# Mutating an antibody Fv against a DUF4326 domain-containing protein

Target, a DUF4326 domain-containing protein from a Chthoniobacterales bacterium: MAKPKRIKRSRARGWKLPENAIYVGRPSVWGNPYVAGSQLMNGETLSAEKAVELYEQHLRDNFSERDIGHCLRGKDLACWCELDEPCHADVLLRIANSPPR

Starting Fv, numbered sequentially along each chain: VH: DVQLQESGPSLVKPSQTLSLTCSVTGDSKTYHSWSWIRKFPGNRLEYMGYVLSSDFTDYNPSLKSRISITRDTSKNQYYLDLNSVTTEDTATYYCANVLRGYWGQGTLVTVSA VL: DIVLTQSPATLSVTPGNSVSLSCRASQSIRNFLHWYQQKSHESPRLLIKFGKLLESGIPSRFSGSGSGTDFTLSINSVETEDFGMYFCQQVTMILSTFGGGTKLEIK

Computed backbone of the complex, before any changes:
Amino acid sequence: MAKPKRIKRSRARGWKLPENAIYVGRPSVWGNPYVAGSQLMNGETLSAEKAVELYEQHLRDNFSERDIGHCLRGKDLACWCELDEPCHADVLLRIANSPPR
Amino acid sequence: DVQLQESGPSLVKPSQTLSLTCSVTGDSKTYHSWSWIRKFPGNRLEYMGYVLSSDFTDYNPSLKSRISITRDTSKNQYYLDLNSVTTEDTATYYCANVLRGYWGQGTLVTVSA
Amino acid sequence: DIVLTQSPATLSVTPGNSVSLSCRASQSIRNFLHWYQQKSHESPRLLIKFGKLLESGIPSRFSGSGSGTDFTLSINSVETEDFGMYFCQQVTMILSTFGGGTKLEIK
């Protein structure tokens, strides 16, 4: 069985989300509420790397690893991020496909 | 544990702004999302909107022209402003983190002349 | 734009009997559905996450089933404390929607 992976969503005509894929960008419940380039409450400008770090904290605050695995294990995860960029979908892939604790 | 408490007026006149405060106490984590939900007479629930730790907001499209949700991190408080109310805005208002299942006790607001 | 239709609107039951409550989604939401209970003058109480995952502290007489568009909350051997309103919620998005509710009342 192929390992679950990130997919970049496309605006191309005729493109469809594969059946074994879940869209995890905003406004889905899995979307990253932290947007690179935005300003945190302390005035700092948010880097892409920091946005993903904050996403992991957000995810663990709002879902158990069992919840994440139940919903996302074995699924490819689609978002708008370029595949070579830091992306919250990488956090989801790691947690959803980790062995149960 | 996290506790949420709504406060504000129980009676508001039509055309005025309904303003409510949610006070959050307990062991709260910095990166939460906080929501306002209301329950109408007849038990219909409506998700009004939310604000995140990053100050990102999103609102129910039916309310988008009238609603504002804000926060004050120094007071650990969240605010709802609903402009231009009518009697159809009479409801019990809840602040919540619905993903975690934390709900306030709710506050009934009546809009009446 | 996801509409949740709950049925029946009211369900009368004698304590000790079992019931099933229905929630139908206007389009597939996979397993992204929560069930809540709300008794008079109380806050909503989360019962079931993601179609079937029972929340901690919720009695095992509650169970959830279904996926896609058709979901069921089952209560085996209803107790007097179970009377009240039951809502489903779709959780595909943070800004989510609720069903119209089912009132569970004593027969």

All structures and binding effects described here come from computation, not measurement.

## Candidate 1

Are VL R30I and VL L53N predicted to weaken or strengthen binding?

Prediction: They weaken it greatly, and the starting design remains the parent sequence. VL R30, in CDR-L1, hydrogen-bonds to the backbone of target A21 and lies against target I22, while VL L53, in CDR-L2, rests on target H70. Isoleucine cannot make that hydrogen bond, and asparagine offers less nonpolar surface than leucine. The candidate cannot be placed reliably on the target, so its contacts cannot show which mutation matters.

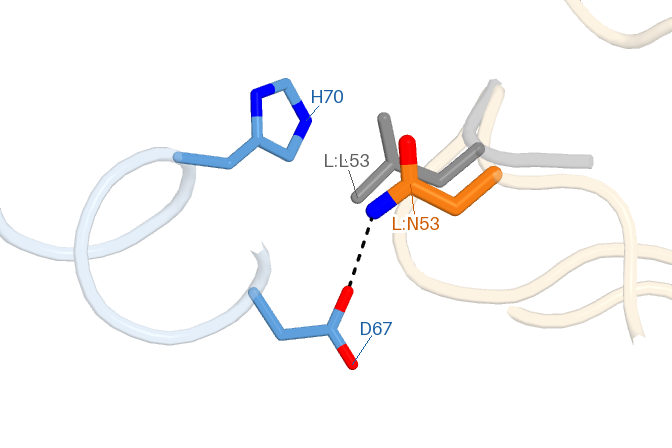
VL L53N near target D67 and H70, with the old side chain gray, the new one orange and target residues blue. In every panel, a dashed line is a polar contact in that particular model; the text follows the consensus of the predictions, so the two can differ.

## Candidate 2

What effect are VH Y31N and VH S33A expected to have on affinity?

Prediction: No discernible effect, so neither is kept. In CDR-H1, VH Y31 lies against target Y34, L54 and Q57. The smaller asparagine meets the target helix at Q57, H58 and D61, and its backbone hydrogen-bonds to target D61 and N62. VH A33 also bonds to target N62 through its backbone. These polar contacts may offset the lost aromatic packing.

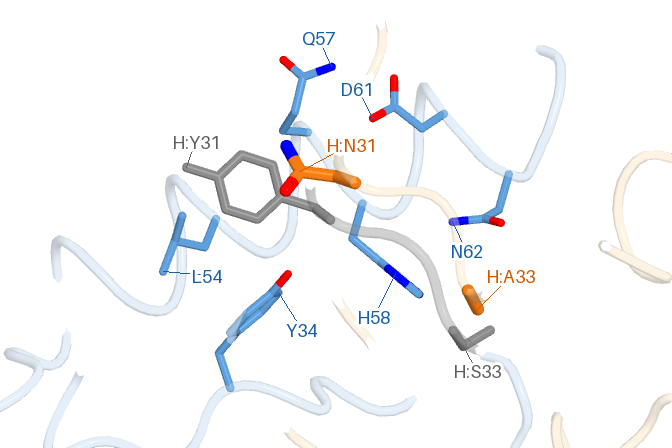
VH Y31N and VH S33A with target Y34, L54, Q57, H58, D61 and N62.

## Candidate 3

What is the modelled binding consequence of VL N31H with VL K52T?

Prediction: Unaltered binding, and the parent sequence stands. The two positions trade roles at target H70, whose ring can both pack and hydrogen-bond. VL position 31 goes from a hydrogen bond to packing, and VL position 52 does the reverse. The exchange appears to balance, although VL F32 loses contact with target W30.

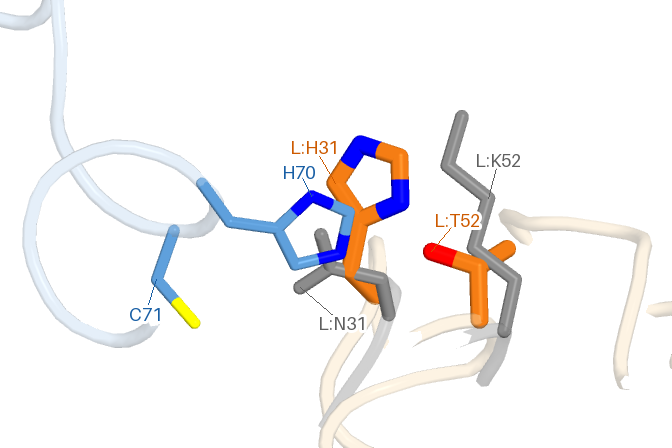
VL N31H and VL K52T beside target H70 and C71.

## Candidate 4

Do VL R30I and VL V91L weaken or strengthen predicted binding?

Prediction: Neither; it holds steady, and the pair is set aside. VL I30 gives up the arginine's contacts with target A21 and I22, but removing a positive charge near target K75 may compensate. VL position 91, in CDR-L3, only grazes target V29 with either side chain. Since VL R30I is tolerated here, candidate 1's decline more likely reflects VL L53N or that particular pairing.

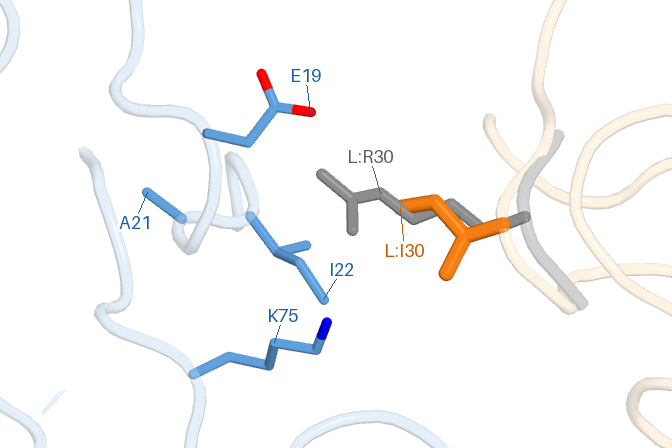
VL R30I with target E19, A21, I22 and K75.

## Candidate 5

How do VL F32K and VL I94T affect computed affinity?

Prediction: Affinity decreases sharply, and both are discarded. In the parent sequence, VL F32 in CDR-L1 sits against target W30 and C71, and VL I94 in CDR-L3 touches target V29. A charged lysine and a polar threonine probably suit these hydrophobic partners poorly, though there is no dependable model of the new complex to confirm it.

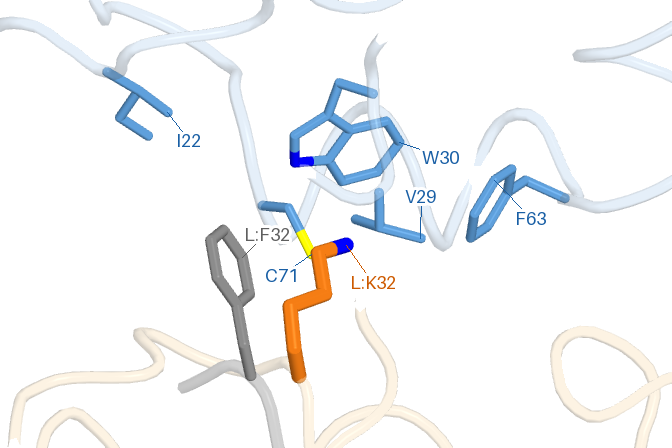
VL F32K, with the candidate laid onto the parent's pose, among target I22, V29, W30, F63 and C71.

## Candidate 6

What does combining VH R100N with VL F32K mean for predicted binding?

Prediction: Greatly reduced binding, so the parent sequence is unchanged. VH R100, in CDR-H3, lies along target D61 and N62 and hydrogen-bonds to the former's backbone, which the shorter asparagine may not reach. The candidate's position on the target is uncertain. VL F32K is shared with candidate 5, casting suspicion on a charge beside target W30 and C71, but neither candidate isolates it.

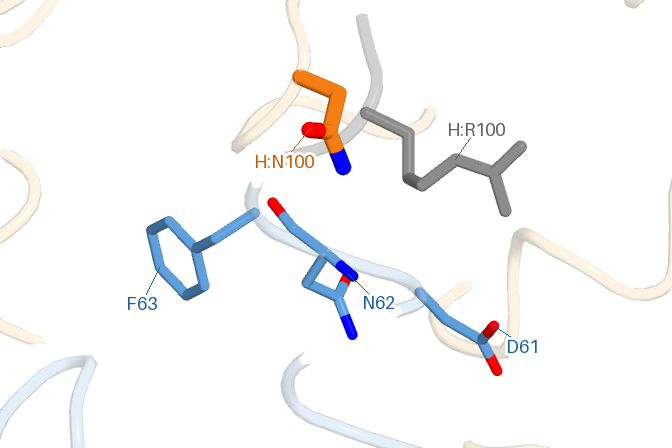
VH R100N near target D61, N62 and F63.

## Candidate 7

Is VH L52Y expected to weaken or strengthen binding?

Prediction: It strengthens binding greatly, and this candidate becomes the parent sequence. Leucine and tyrosine at this CDR-H2 position both contact target P33, in a loop. Aromatic rings often stack well on proline, but the contacts do not clearly explain so large a gain. Elsewhere, VL N31 gains a hydrogen bond to the backbone of target H70, VL F50 reaches target W30, and VL F32 moves from target W30 to I22, while VH Y31 leaves target L54. The whole Fv may be settling differently.

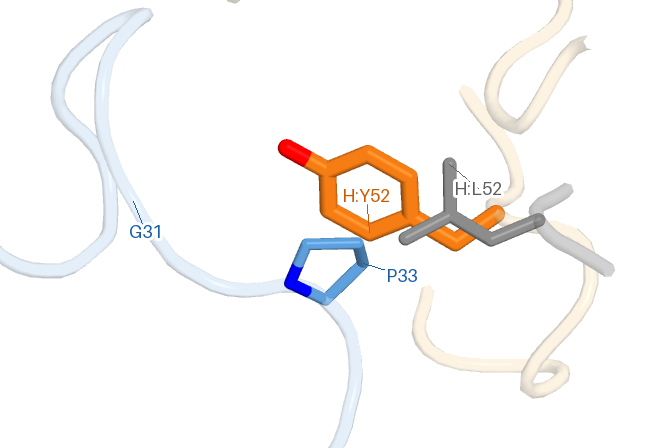
VH L52Y beside target G31 and P33.

## Candidate 8

What effect do VH H32Q and VL L95Q have on modelled affinity?

Prediction: None that is discernible, and neither is carried forward. VH H32, in CDR-H1, only brushes target Y34, H58, D61 and N62, and glutamine retains a faint contact with the last. VL position 95 has no consistent target partner before or after. There seems little to lose at either position in this parent sequence.

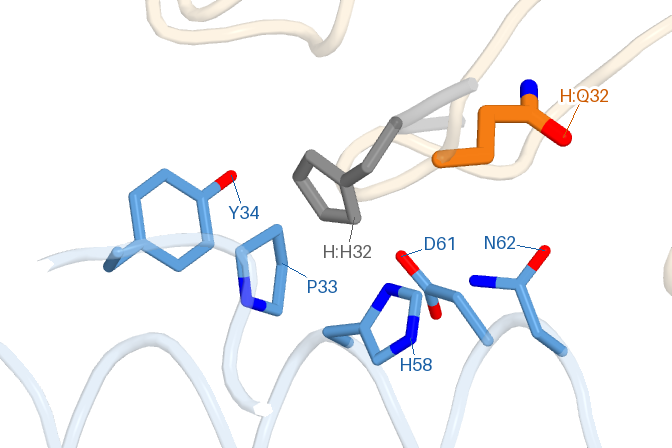
VH H32Q with target P33, Y34, H58, D61 and N62.

## Candidate 9

What is the expected binding consequence of VH Y52V with VH S54E?

Prediction: Enhanced binding, and both mutations enter the parent sequence. VH V52 keeps the contact with target P33, adds packing against target Y34 and hydrogen-bonds to that residue through its own backbone. The compact valine may let CDR-H2 approach more closely, and a ring is evidently not required here. VH E54 gives up serine's hydrogen bond to the backbone of target P33 and only skims target M41.

VH K29 and VH Y31 also gain contacts with target D61, while VL loses some with target V29, F63 and H70. Because the mutations arrive together, neither can take sole credit.

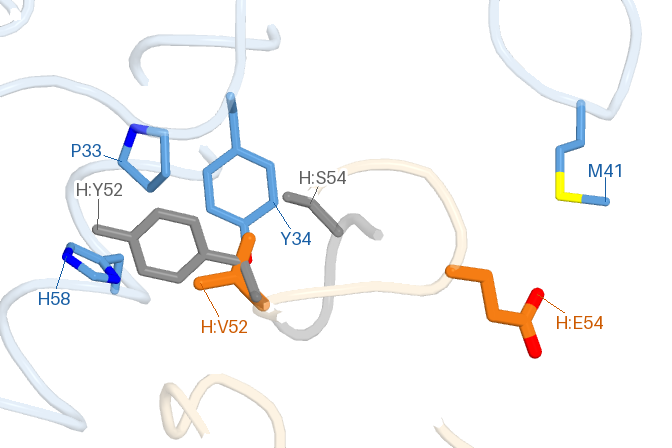
VH Y52V and VH S54E, with the old binder laid onto the new pose, near target P33, Y34, M41 and H58.

## Candidate 10

Do VH Y50V and VL L53W weaken or strengthen computed binding?

Prediction: They weaken it and are dropped. VH V50 loses only a marginal contact with target P33. VL L53 spans target R66 and H70, whereas tryptophan engages just H70, by packing and a hydrogen bond. VL N31 and VL F50 lose their own hydrogen bonds to target H70, and VH V52 loses its bond to target Y34. The bulky indole may be displacing its neighbours, though the VH mutation could contribute.

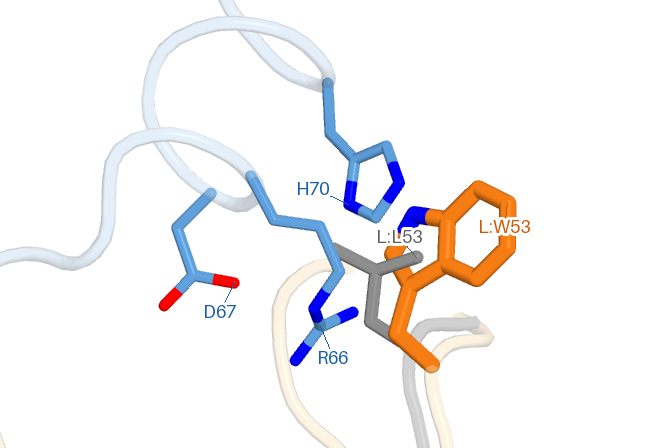
VL L53W beside target R66, D67 and H70.

## Candidate 11

How is VH F56D predicted to affect affinity?

Prediction: Affinity decreases, so the phenylalanine stays. In this parent sequence, VH F56 of CDR-H2 nestles into a largely hydrophobic patch formed by target P33, Y34, V35, S38, L40 and L46. Aspartate, small and charged, leaves the patch and contacts target R26 instead. VH Y31 also loses its hold on target Q57 and D61. Added packing elsewhere, on target V29 and F63, apparently cannot make up the difference.

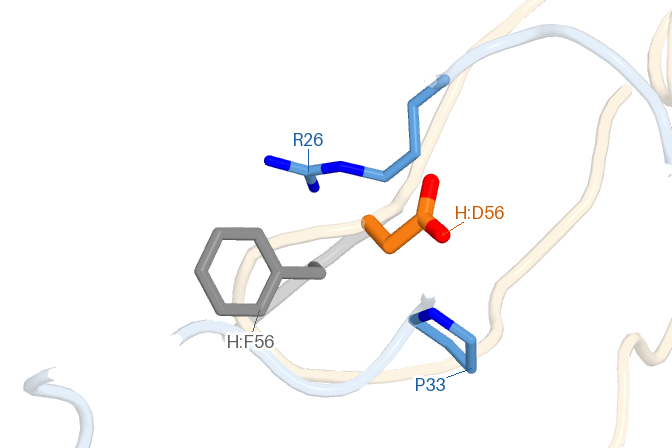
VH F56D, with the old binder laid onto the new pose, near target R26 and P33.

## Candidate 12

What does VH N97Y mean for modelled binding?

Prediction: Reduced binding, and the mutation is not kept. VH N97, in CDR-H3, hydrogen-bonds to target N62, while tyrosine merely leans against it. VH H32 and VH R100 lose hydrogen bonds to the target backbone at D61 and R60, respectively, and VH V52 loses its bond to target Y34. The large ring probably disrupts a closely fitted polar network, outweighing extra packing by VL F50.

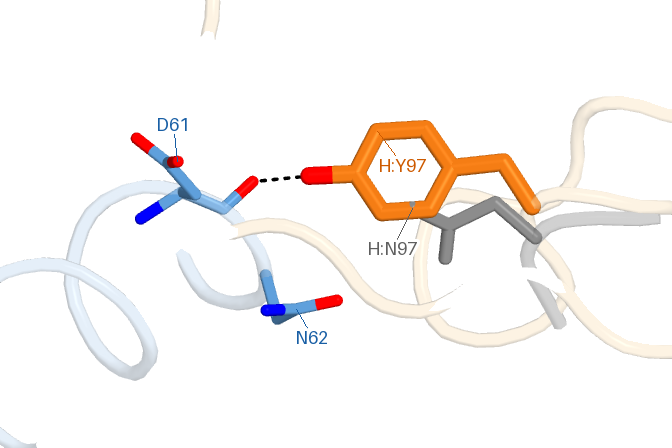
VH N97Y beside target D61 and N62.

## Candidate 13

Does VH Y50Q weaken or strengthen predicted binding?

Prediction: Neither; binding is steady, and the parent sequence is retained. The tyrosine only grazes target P33, and glutamine makes no lasting contact, while VL F50 gains packing on target H70. The ring at VH position 50 thus seems dispensable. That makes VL L53W the likelier cause of candidate 10's decline, although valine and glutamine need not behave alike.

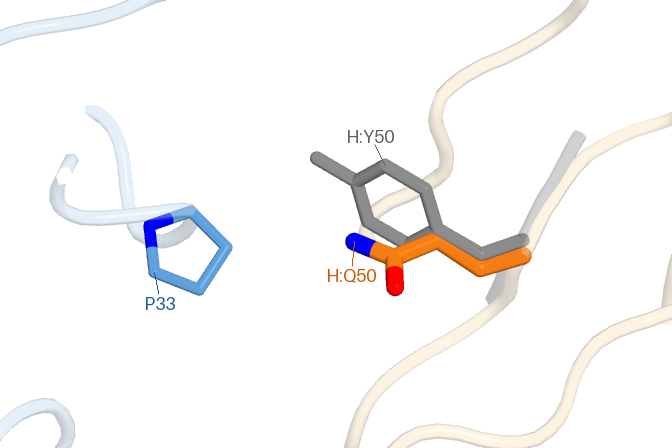
VH Y50Q near target P33.

## Candidate 14

What effect are VH Y31D and VH F56G expected to have on affinity?

Prediction: Affinity decreases steeply, and both are rejected. VH Y31 lies along target L54, Q57 and D61, its backbone hydrogen-bonding to target D61 and N62. Aspartate exchanges all this for a hydrogen bond to target Y34. VH G56 has no side chain to fill the hydrophobic patch, and VH S33 and VH V52 lose backbone bonds to the target. Disturbing CDR-H1 and CDR-H2 together plausibly accounts for the size of the drop.

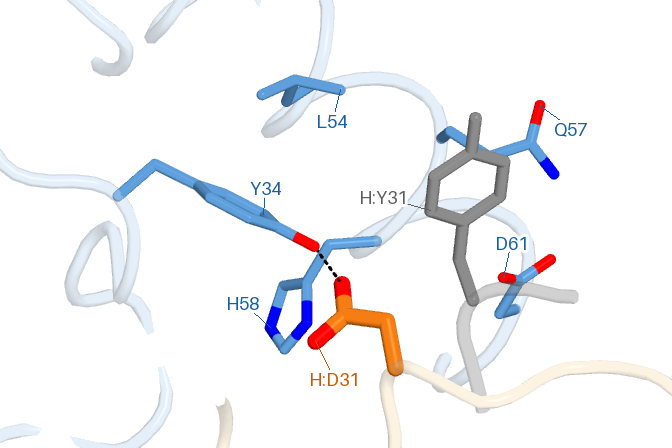
VH Y31D with target Y34, L54, Q57, H58 and D61.

## Candidate 15

What is the computed binding consequence of VH Y31G with VH H32G?

Prediction: Greatly reduced binding, so the parent sequence stands. VH Y31 covers part of the target helix, and VH H32 touches target D61 and hydrogen-bonds to its backbone. The glycines keep only glancing contacts around target D61 and N62, and VH V52 loses its bond to target Y34. Besides removing contact surface, adjacent glycines probably make CDR-H1 too flexible to hold its backbone in place.

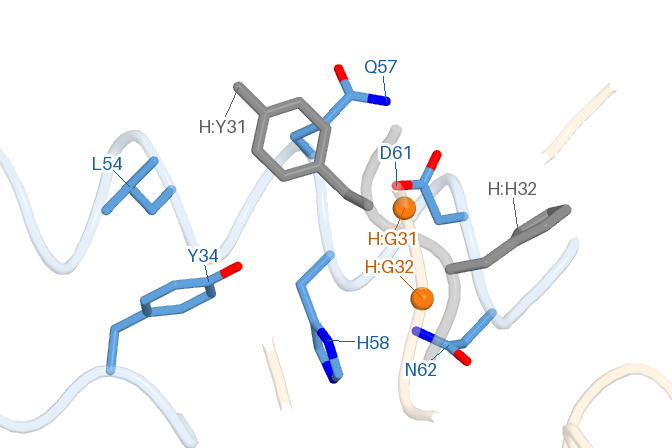
VH Y31G and VH H32G with target Y34, L54, Q57, H58, D61 and N62.

## Candidate 16

Are VH S33A and VL I94M predicted to weaken or strengthen binding?

Prediction: Neither; it stays level, and they are not adopted. VH position 33 hydrogen-bonds to target N62, and VL position 94 to target P27. Both use their backbones, which likely explains why these bonds survive new side chains. Methionine adds packing on target V29 and VL F50 reaches target F63, but VH H32 loses its bond to the backbone of target D61.

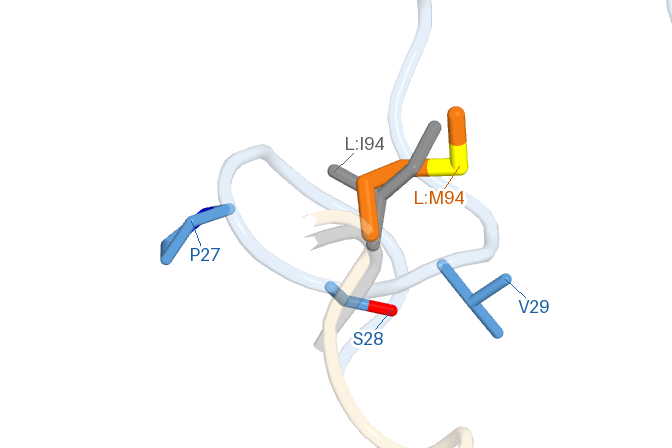
VL I94M beside target P27, S28 and V29.

## The resulting design and what the target favors

The best design overall is candidate 9: VH: DVQLQESGPSLVKPSQTLSLTCSVTGDSKTYHSWSWIRKFPGNRLEYMGYVVSEDFTDYNPSLKSRISITRDTSKNQYYLDLNSVTTEDTATYYCANVLRGYWGQGTLVTVSA VL: DIVLTQSPATLSVTPGNSVSLSCRASQSIRNFLHWYQQKSHESPRLLIKFGKLLESGIPSRFSGSGSGTDFTLSINSVETEDFGMYFCQQVTMILSTFGGGTKLEIK

It differs from the start by VH L52V, reached by way of tyrosine, and VH S54E. It is predicted to bind far better than the starting Fv, with a confidently modelled interface.

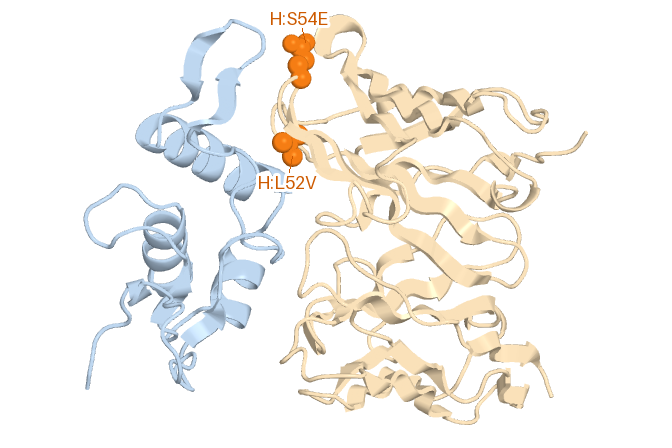
The whole final complex, with the target pale blue, the binder pale orange and the side chains changed by VH L52V and VH S54E as orange spheres.

The predictions favor a CDR-H2 that fits the target's hydrophobic surface around P33, Y34, V35, L40 and L46. A large nonpolar side chain such as phenylalanine suits VH position 56. At VH position 52, tyrosine improves on leucine, and valine paired with VH E54 does better still.

Around target D61 and N62, they favor hydrogen bonding, with a small polar asparagine at VH position 97, supported by VH R100 and the CDR-H1 backbone. VH positions 31 and 32 carry tyrosine and histidine, though asparagine and glutamine, respectively, are tolerated in earlier parent sequences.

In VL, the evidence comes from paired mutations. It points to keeping aromatic VL F32 beside target C71 and the moderately sized, hydrophobic VL L53 beside target R66 and H70. VL F50 and the salt bridges from VL K49 and E55 to target D67 and R66 also feature in the modelled interface, but are untested.

The changes to avoid, on these predictions, are charged side chains on the hydrophobic patches, a bulky ring at VH position 97 or probably VL position 53, and glycines in place of the contacting side chains of CDR-H1 and CDR-H2.